# How an antibody Fv meets a bacterial PPC domain, one substitution at a time

The target is the PPC domain-containing protein from *Streptomyces* sp. XY431, possibly one domain of it.

Target sequence: MRQLLLDGTGSTLATAVPGQNGAWTFAGSAGQRVYLDLSGGTFSSLKAEVSVLKPDGSAFLASQYCGTSCGFDTTTLPVDGTYTVALRTSGGVAGSLTAKAW

Starting antibody Fv, the first reference, numbered sequentially along each chain (H: heavy, L: light; target residues carry no prefix): VH: EVQLVESGGGLVQPGGSLRLSCVASGLTGVVQAMSWVRQAPGKGLEWVSAISVVNDITYYSDSVKGRFTISRDSSMNTLYLQMDSLRVEDTAVYFCARQERRLSSSYFGLIDYLGYWGQGTLVTVSS VL: QSVVTQPPSVSAAPGQKVTISCSGGSFNDDGNAVSWYQQLPGTAPKLLIYDNSERPSGIPDRFSGSKSGTSATLDITGLQTGDEADYYCGTYDFDDGRWVFGGGTKLTVL

Everything said here about structure and binding comes from computed predictions, not laboratory measurements.

## The light-chain edge and the heavy CDR3 loop

The first mutant carries L:Phe94 to Gly, in CDR-L3. In the reference, the Phe ring lies against the target's Glu49, Arg88, Thr89 and Ser90. The mutant is predicted to bind worse, and the reference stays as it is. Gly94 only grazes Ser90, and L:Asp95 next to it loses its hydrogen bond to the backbone of Gly91. Glycine has no side chain to cover this surface, which probably accounts for the drop.

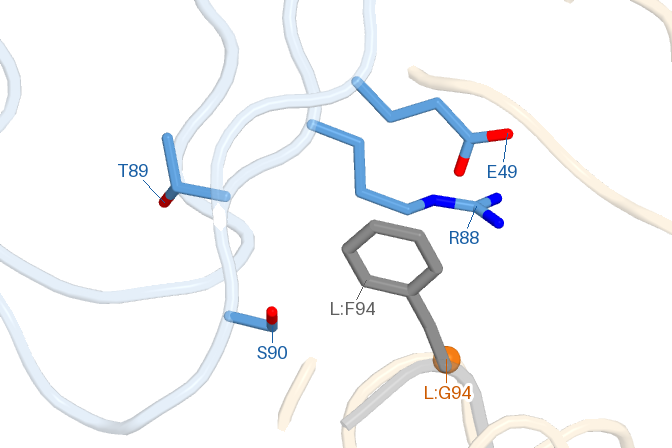
L:Phe94 to Gly, with the old side chain in gray, the new residue in orange and the target's Glu49, Arg88, Thr89 and Ser90 in blue. Here and below, any dashes link polar atoms that lie close in one sampled model; the text goes by what most predictions agree on, which may be fewer bonds.

In CDR-H3, H:Leu103 to Arg replaces a side chain that rests on the target's Leu53 and Gly57, while its backbone bonds to the backbone of Gly57. By the model, this mutant is far less likely to bind, so Leu103 stays. Yet Arg103 keeps those contacts and adds Thr84, so the contact list does not explain the result. One possible cause is the cost of placing a charge against nonpolar Leu53.

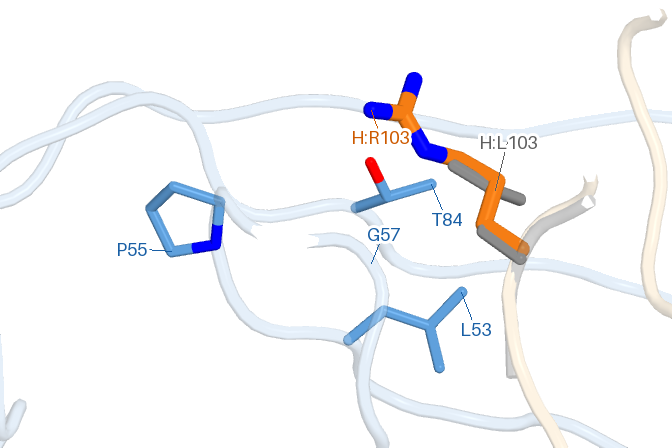
H:Leu103 to Arg, beside the target's Leu53, Pro55, Gly57 and Thr84.

H:Asp112 to Tyr changes a CDR-H3 residue whose negative charge forms a salt bridge with the target's Arg88. The mutant comes out far behind in the prediction and is set aside. The model cannot place it on the target with confidence, so no new contacts can be read. Tyrosine is uncharged and cannot renew the salt bridge, a likely part of the loss.

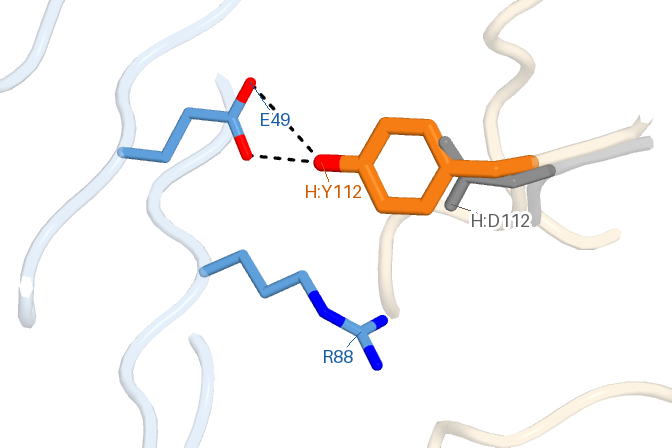
H:Asp112 to Tyr, near the target's Glu49 and Arg88.

H:Arg101 to Gln also falls in CDR-H3. Arg101 forms a salt bridge with the target's Glu49 and a hydrogen bond with Ser63, but it also sits close to Arg88, which has the same charge. This mutant comes out ahead in the prediction and becomes the reference, so Gln101 is carried forward. Gln101 hydrogen-bonds to Glu49 and Ser51. A plausible reason is that a neutral polar side chain still serves Glu49 without repelling Arg88.

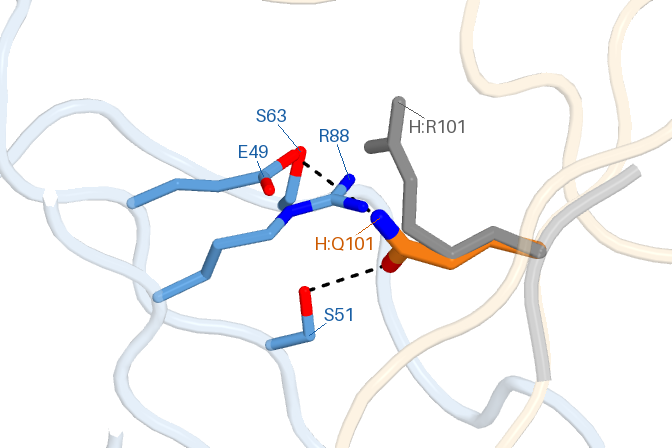
H:Arg101 to Gln, with the target's Glu49, Ser51, Ser63 and Arg88.

## Both CDR3 loops

L:Gly97 to His, in CDR-L3, starts from a residue with no steady contact with the target. The prediction barely separates this mutant from the reference, which is kept. His97 does reach the target, bonding to the backbone of Leu46 and lying against Tyr65, while H:Arg102 loses its contact with Ser58. The new contacts seem to add little overall.

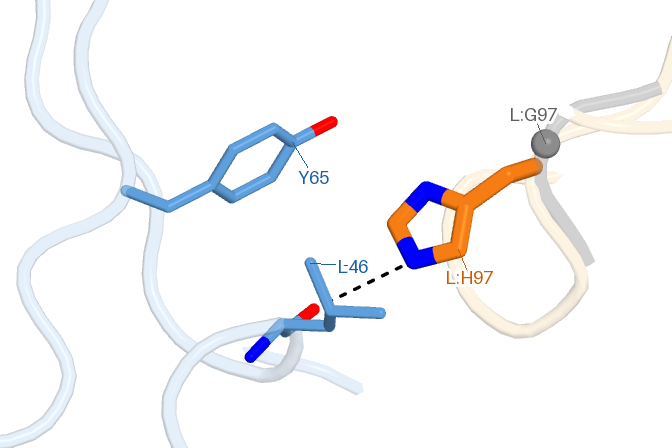
L:Gly97 to His, facing the target's Leu46 and Tyr65.

The next mutant combines three CDR-H3 substitutions: H:Arg102 to Gln, H:Leu103 to Ser and H:Leu110 to Asp. Arg102 bonds to the backbone of the target's Asp56 and lies on Gly57 and Ser58; Leu103 covers Leu53, Gly57 and Thr84; Leu110 covers Ser51, Leu53, Ala86 and Arg88. Together they are predicted to bind far worse, and none is kept. The model finds no trustworthy placement. Two nonpolar side chains give way to polar ones, which may weaken the hold on Leu53, but the three effects cannot be separated.

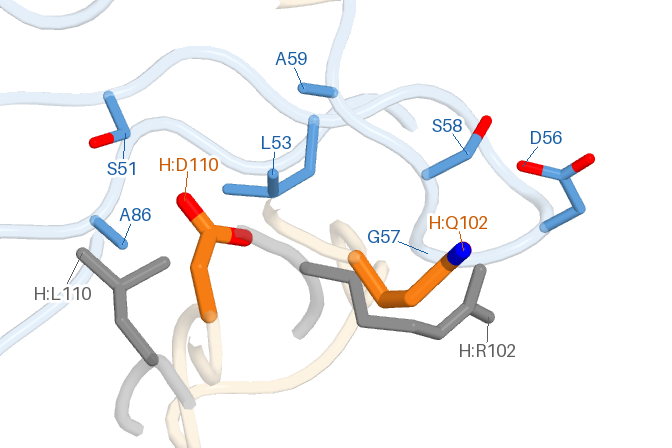
H:Leu110 to Asp and H:Arg102 to Gln, laid onto the earlier design's pose near the target's Ser51, Leu53, Asp56, Gly57, Ser58, Ala59 and Ala86.

Another triple mutant has H:Asp112 to Lys, L:Tyr92 to Glu and L:Phe94 to Glu. Asp112 holds its salt bridge with the target's Arg88, Tyr92 lightly touches the same Arg88, and Phe94 now spans Glu49, Tyr65, Arg88, Thr89 and Ser90. By the model, the mutant is much less likely to bind, and the reference stands. Again no reliable pose emerges. Lys112 would bring a positive charge towards Arg88, a probable handicap, though the others may contribute.

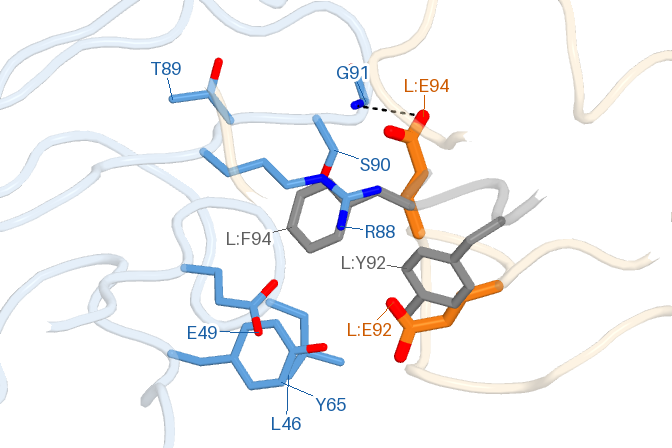
L:Phe94 to Glu and L:Tyr92 to Glu, with the target's Leu46, Glu49, Tyr65, Arg88, Thr89, Ser90 and Gly91.

H:Gln101 to Val, L:Phe94 to Asp and L:Gly97 to Asp are then made together. Gln101 bonds to the target's Glu49 and Ser51, Phe94 has the broad contact just described, and Gly97 has no steady one. The mutant falls far behind in the prediction and is not adopted. Val101 and Asp94 make only glancing contacts, Asp97 makes no steady one, and H:Tyr59 loses its hydrogen bond to Tyr65. Valine's inability to hydrogen-bond through its side chain may matter, but no single substitution can be blamed.

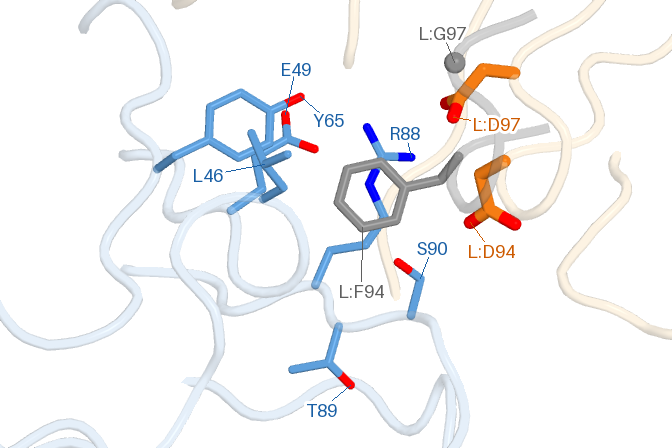
L:Phe94 to Asp and L:Gly97 to Asp, near the target's Leu46, Glu49, Tyr65, Arg88, Thr89 and Ser90.

H:Gly109 to Ile fills a CDR-H3 position that has no steady contact in the reference. It is predicted to bind worse, and Gly109 remains. Ile109 now lies on the target's Asn21, while H:Tyr59 loses its hydrogen bond to Tyr65. A bulky nonpolar side chain is a poor chemical match for polar Asn21, which may be why the added contact does not help.

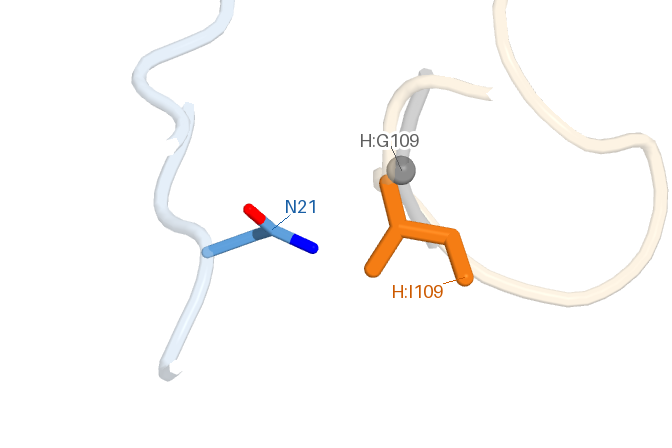
H:Gly109 to Ile, next to the target's Asn21.

## CDR-H2 and the residues around it

One mutant joins H:Asn55 to Asp and H:Asp56 to Gly, both in CDR-H2, with L:Gly31 to Glu in CDR-L1. Asn55 lies against the target's Tyr65; the other two residues have no steady contact. The combination is predicted to bind better, and all three substitutions pass into the reference. Asp55 keeps its place against Tyr65 and adds a hydrogen bond to that residue's backbone, while Gly56 and Glu31 still touch nothing steadily. The new bond may help, but the gain belongs to the set, since no mutant tests its members alone.

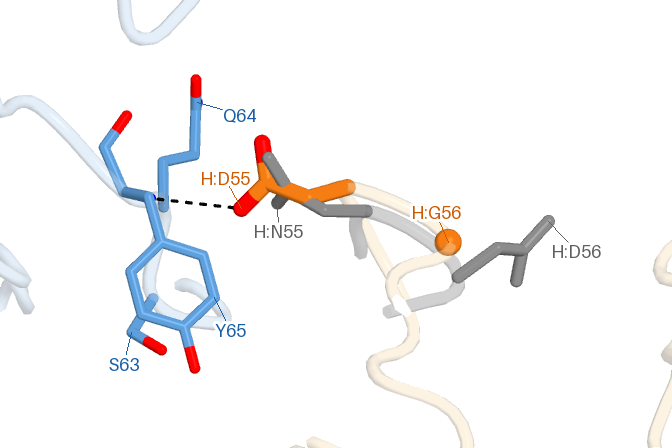
H:Asn55 to Asp and H:Asp56 to Gly, near the target's Ser63, Gln64 and Tyr65.

H:Asp112 to His returns to the salt bridge with the target's Arg88. The mutant is far less likely to bind, by the model, and Asp112 stays. No confident placement results. Histidine lacks the negative charge that Arg88 can pair with, the likeliest explanation here.

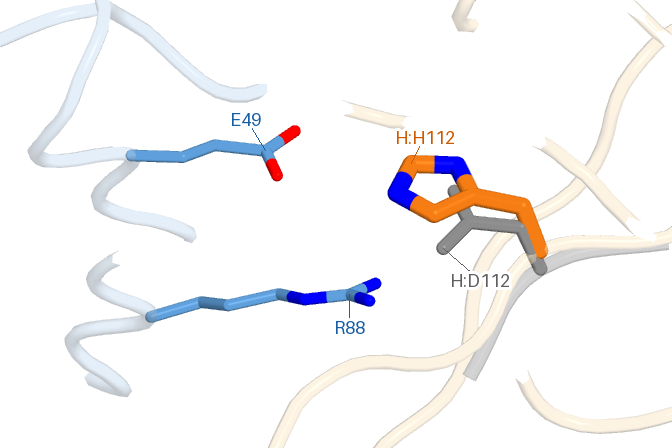
H:Asp112 to His, near the target's Glu49 and Arg88.

Three substitutions come next: H:Tyr59 to Val, H:Leu110 to Tyr and L:Phe94 to Tyr. Tyr59 hydrogen-bonds to the target's Tyr65, Leu110 covers Ser51, Leu53, Ala86 and Arg88, and Phe94 makes its wide contact from Glu49 to Ser90. In the prediction the mutant ends up far behind, and none is kept. The whole pose shifts: Val59 has no steady contact, Tyr110 reaches only Arg88, and L:Tyr94 moves to Gln20. H:Asp112 also loses its salt bridge with Arg88, which probably hurts, but the shift hides what each substitution does.

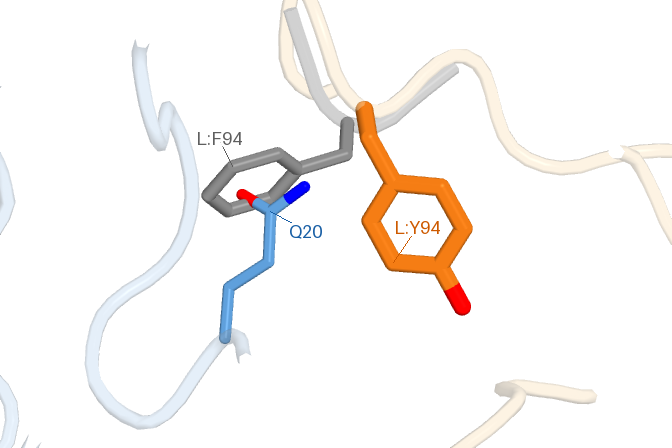
L:Phe94 to Tyr beside the target's Gln20, with the old binder laid onto the new pose.

H:Val54 to Gly trims a CDR-H2 side chain that rests on the target's Ala62 and Gln64. The mutant comes out level with the reference, which is left unchanged. Gly54 only brushes Ala62 and Ser63, but H:Val53 now lies on Ala62. That neighbouring nonpolar side chain may offset the loss.

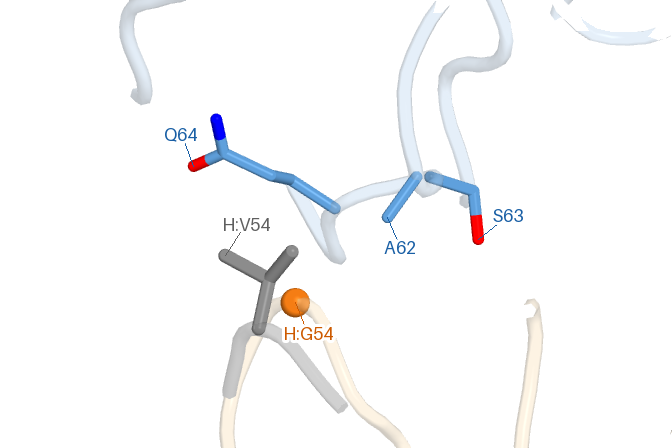
H:Val54 to Gly, beside the target's Ala62, Ser63 and Gln64.

## The surroundings of the target's Arg88

L:Tyr92 to Met alters a CDR-L3 residue that only lightly touches the target's Arg88. Even so, the mutant is predicted to bind far worse, and Tyr92 is retained. Met92 makes the same light touch, and L:Phe94 loses its contact with Tyr65. These small changes do not explain so large a drop.

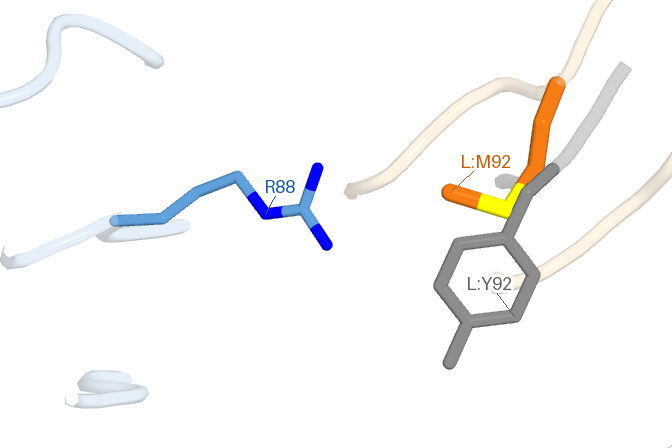
L:Tyr92 to Met, near the target's Arg88.

H:Leu110 to Val shortens a nonpolar CDR-H3 side chain that covers the target's Ser51, Leu53, Ala86 and Arg88. By the model, this mutant is more likely to bind, and Val110 enters the reference. Val110 touches only Arg88, while the backbone of H:Phe108 gains a hydrogen bond to Asn21. Fewer contacts for a better prediction is a puzzle; perhaps the smaller side chain simply fits better.

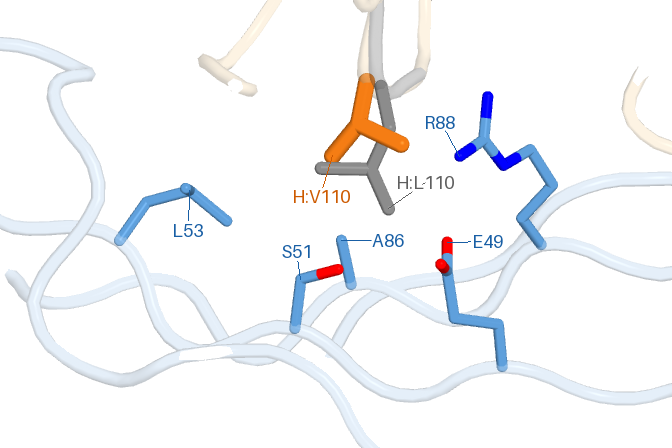
H:Leu110 to Val, with the target's Glu49, Ser51, Leu53, Ala86 and Arg88.

H:Asp112 to Val puts a nonpolar side chain where the salt bridge with the target's Arg88 is made. The mutant drops far behind in the prediction, so Asp112 stays. The model offers no dependable pose. Valine cannot pair with Arg88's charge, which fits the result.

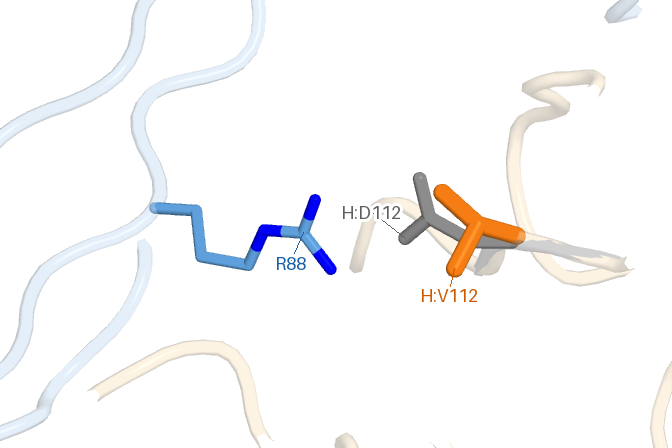
H:Asp112 to Val, laid onto the earlier design's pose near the target's Arg88.

H:Val54 to Lys, H:Val110 to Ser and L:Phe94 to Tyr are combined in one mutant. Val54 rests on the target's Ala62 and Gln64, Val110 on Arg88, and Phe94 on Glu49, Tyr65, Arg88, Thr89 and Ser90. It is much less likely to bind, by the model, and the reference holds. With no confident pose to inspect, the contacts cannot say why. Replacing two nonpolar valines with polar side chains may contribute.

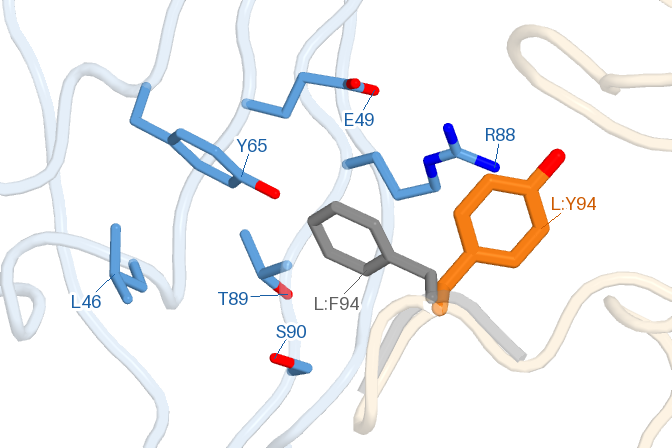
L:Phe94 to Tyr, laid onto the earlier design's pose near the target's Leu46, Glu49, Tyr65, Arg88, Thr89 and Ser90.

L:Phe94 to Asp tests, on its own, a small acid in place of the ring that spans the target's Glu49, Tyr65, Arg88, Thr89 and Ser90. It is predicted to bind far worse, and Phe94 remains. Asp94 does form a salt bridge with Arg88, but its contacts with the other four residues disappear. One new charge pair apparently cannot replace the ring's broad coverage.

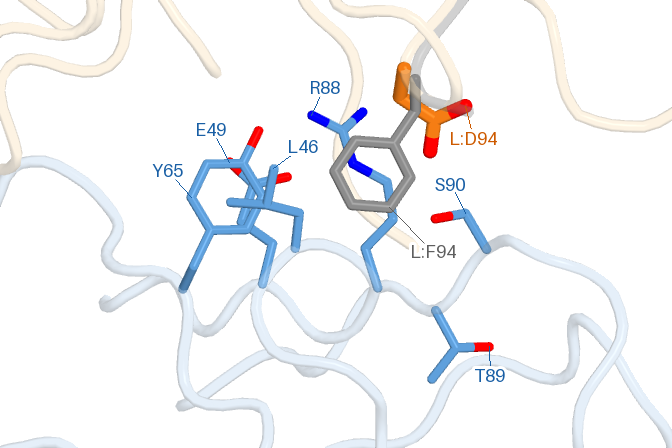
L:Phe94 to Asp, with the target's Leu46, Glu49, Tyr65, Arg88, Thr89 and Ser90.

## The whole interface

The best design overall is the reference as it now stands, with H:Asp55, H:Gly56, H:Gln101, H:Val110 and L:Glu31. It is predicted to bind much better than the starting Fv.

Best design: VH: EVQLVESGGGLVQPGGSLRLSCVASGLTGVVQAMSWVRQAPGKGLEWVSAISVVDGITYYSDSVKGRFTISRDSSMNTLYLQMDSLRVEDTAVYFCARQEQRLSSSYFGVIDYLGYWGQGTLVTVSS VL: QSVVTQPPSVSAAPGQKVTISCSGGSFNDDENAVSWYQQLPGTAPKLLIYDNSERPSGIPDRFSGSKSGTSATLDITGLQTGDEADYYCGTYDFDDGRWVFGGGTKLTVL

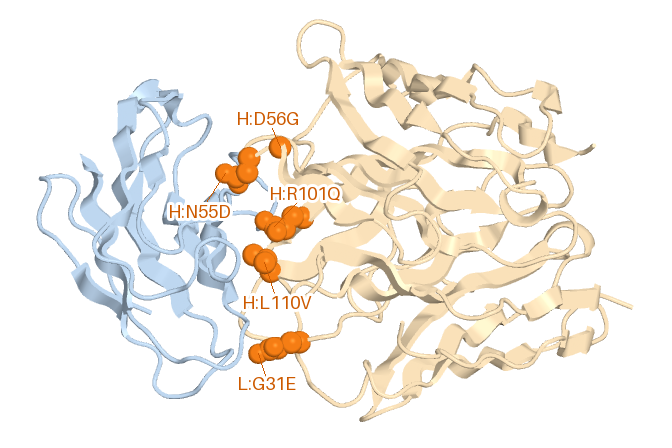
The whole complex, with the target in pale blue, the binder in pale orange and the side chains that differ from the start as orange spheres.

## What this target wants from a binder

The clearest preference in the predictions is for a negative charge at H:112, facing the target's Arg88: Tyr, His and Val each fail there alone, as does Lys in a combination. At L:94 they favor a broad aromatic ring. Gly and Asp both fare worse alone, and Tyr appears only in losing combinations, so its own effect is unknown. L:Tyr92 also looks worth keeping, for reasons the contacts do not show.

At H:101, a neutral polar side chain that bonds to Glu49 and Ser51 is preferred to a positive one near Arg88. H:103 favors nonpolar Leu over Arg. H:110 favors a modest nonpolar side chain, Val over Leu; Asp, Tyr and Ser there lose only alongside other changes. H:Gly109 is better left small than replaced by Ile.

In CDR-H2, Asp at H:55 suits the backbone of Tyr65, though its benefit is not separated from that of its two partners. H:54 tolerates Gly. H:Val30 and H:Ile57 on nonpolar patches, H:Gln32 at Ser63 and H:Phe108 near Met1 and Ala23 complete the modelled contact surface, but they are never varied, so their importance is inferred from contacts alone.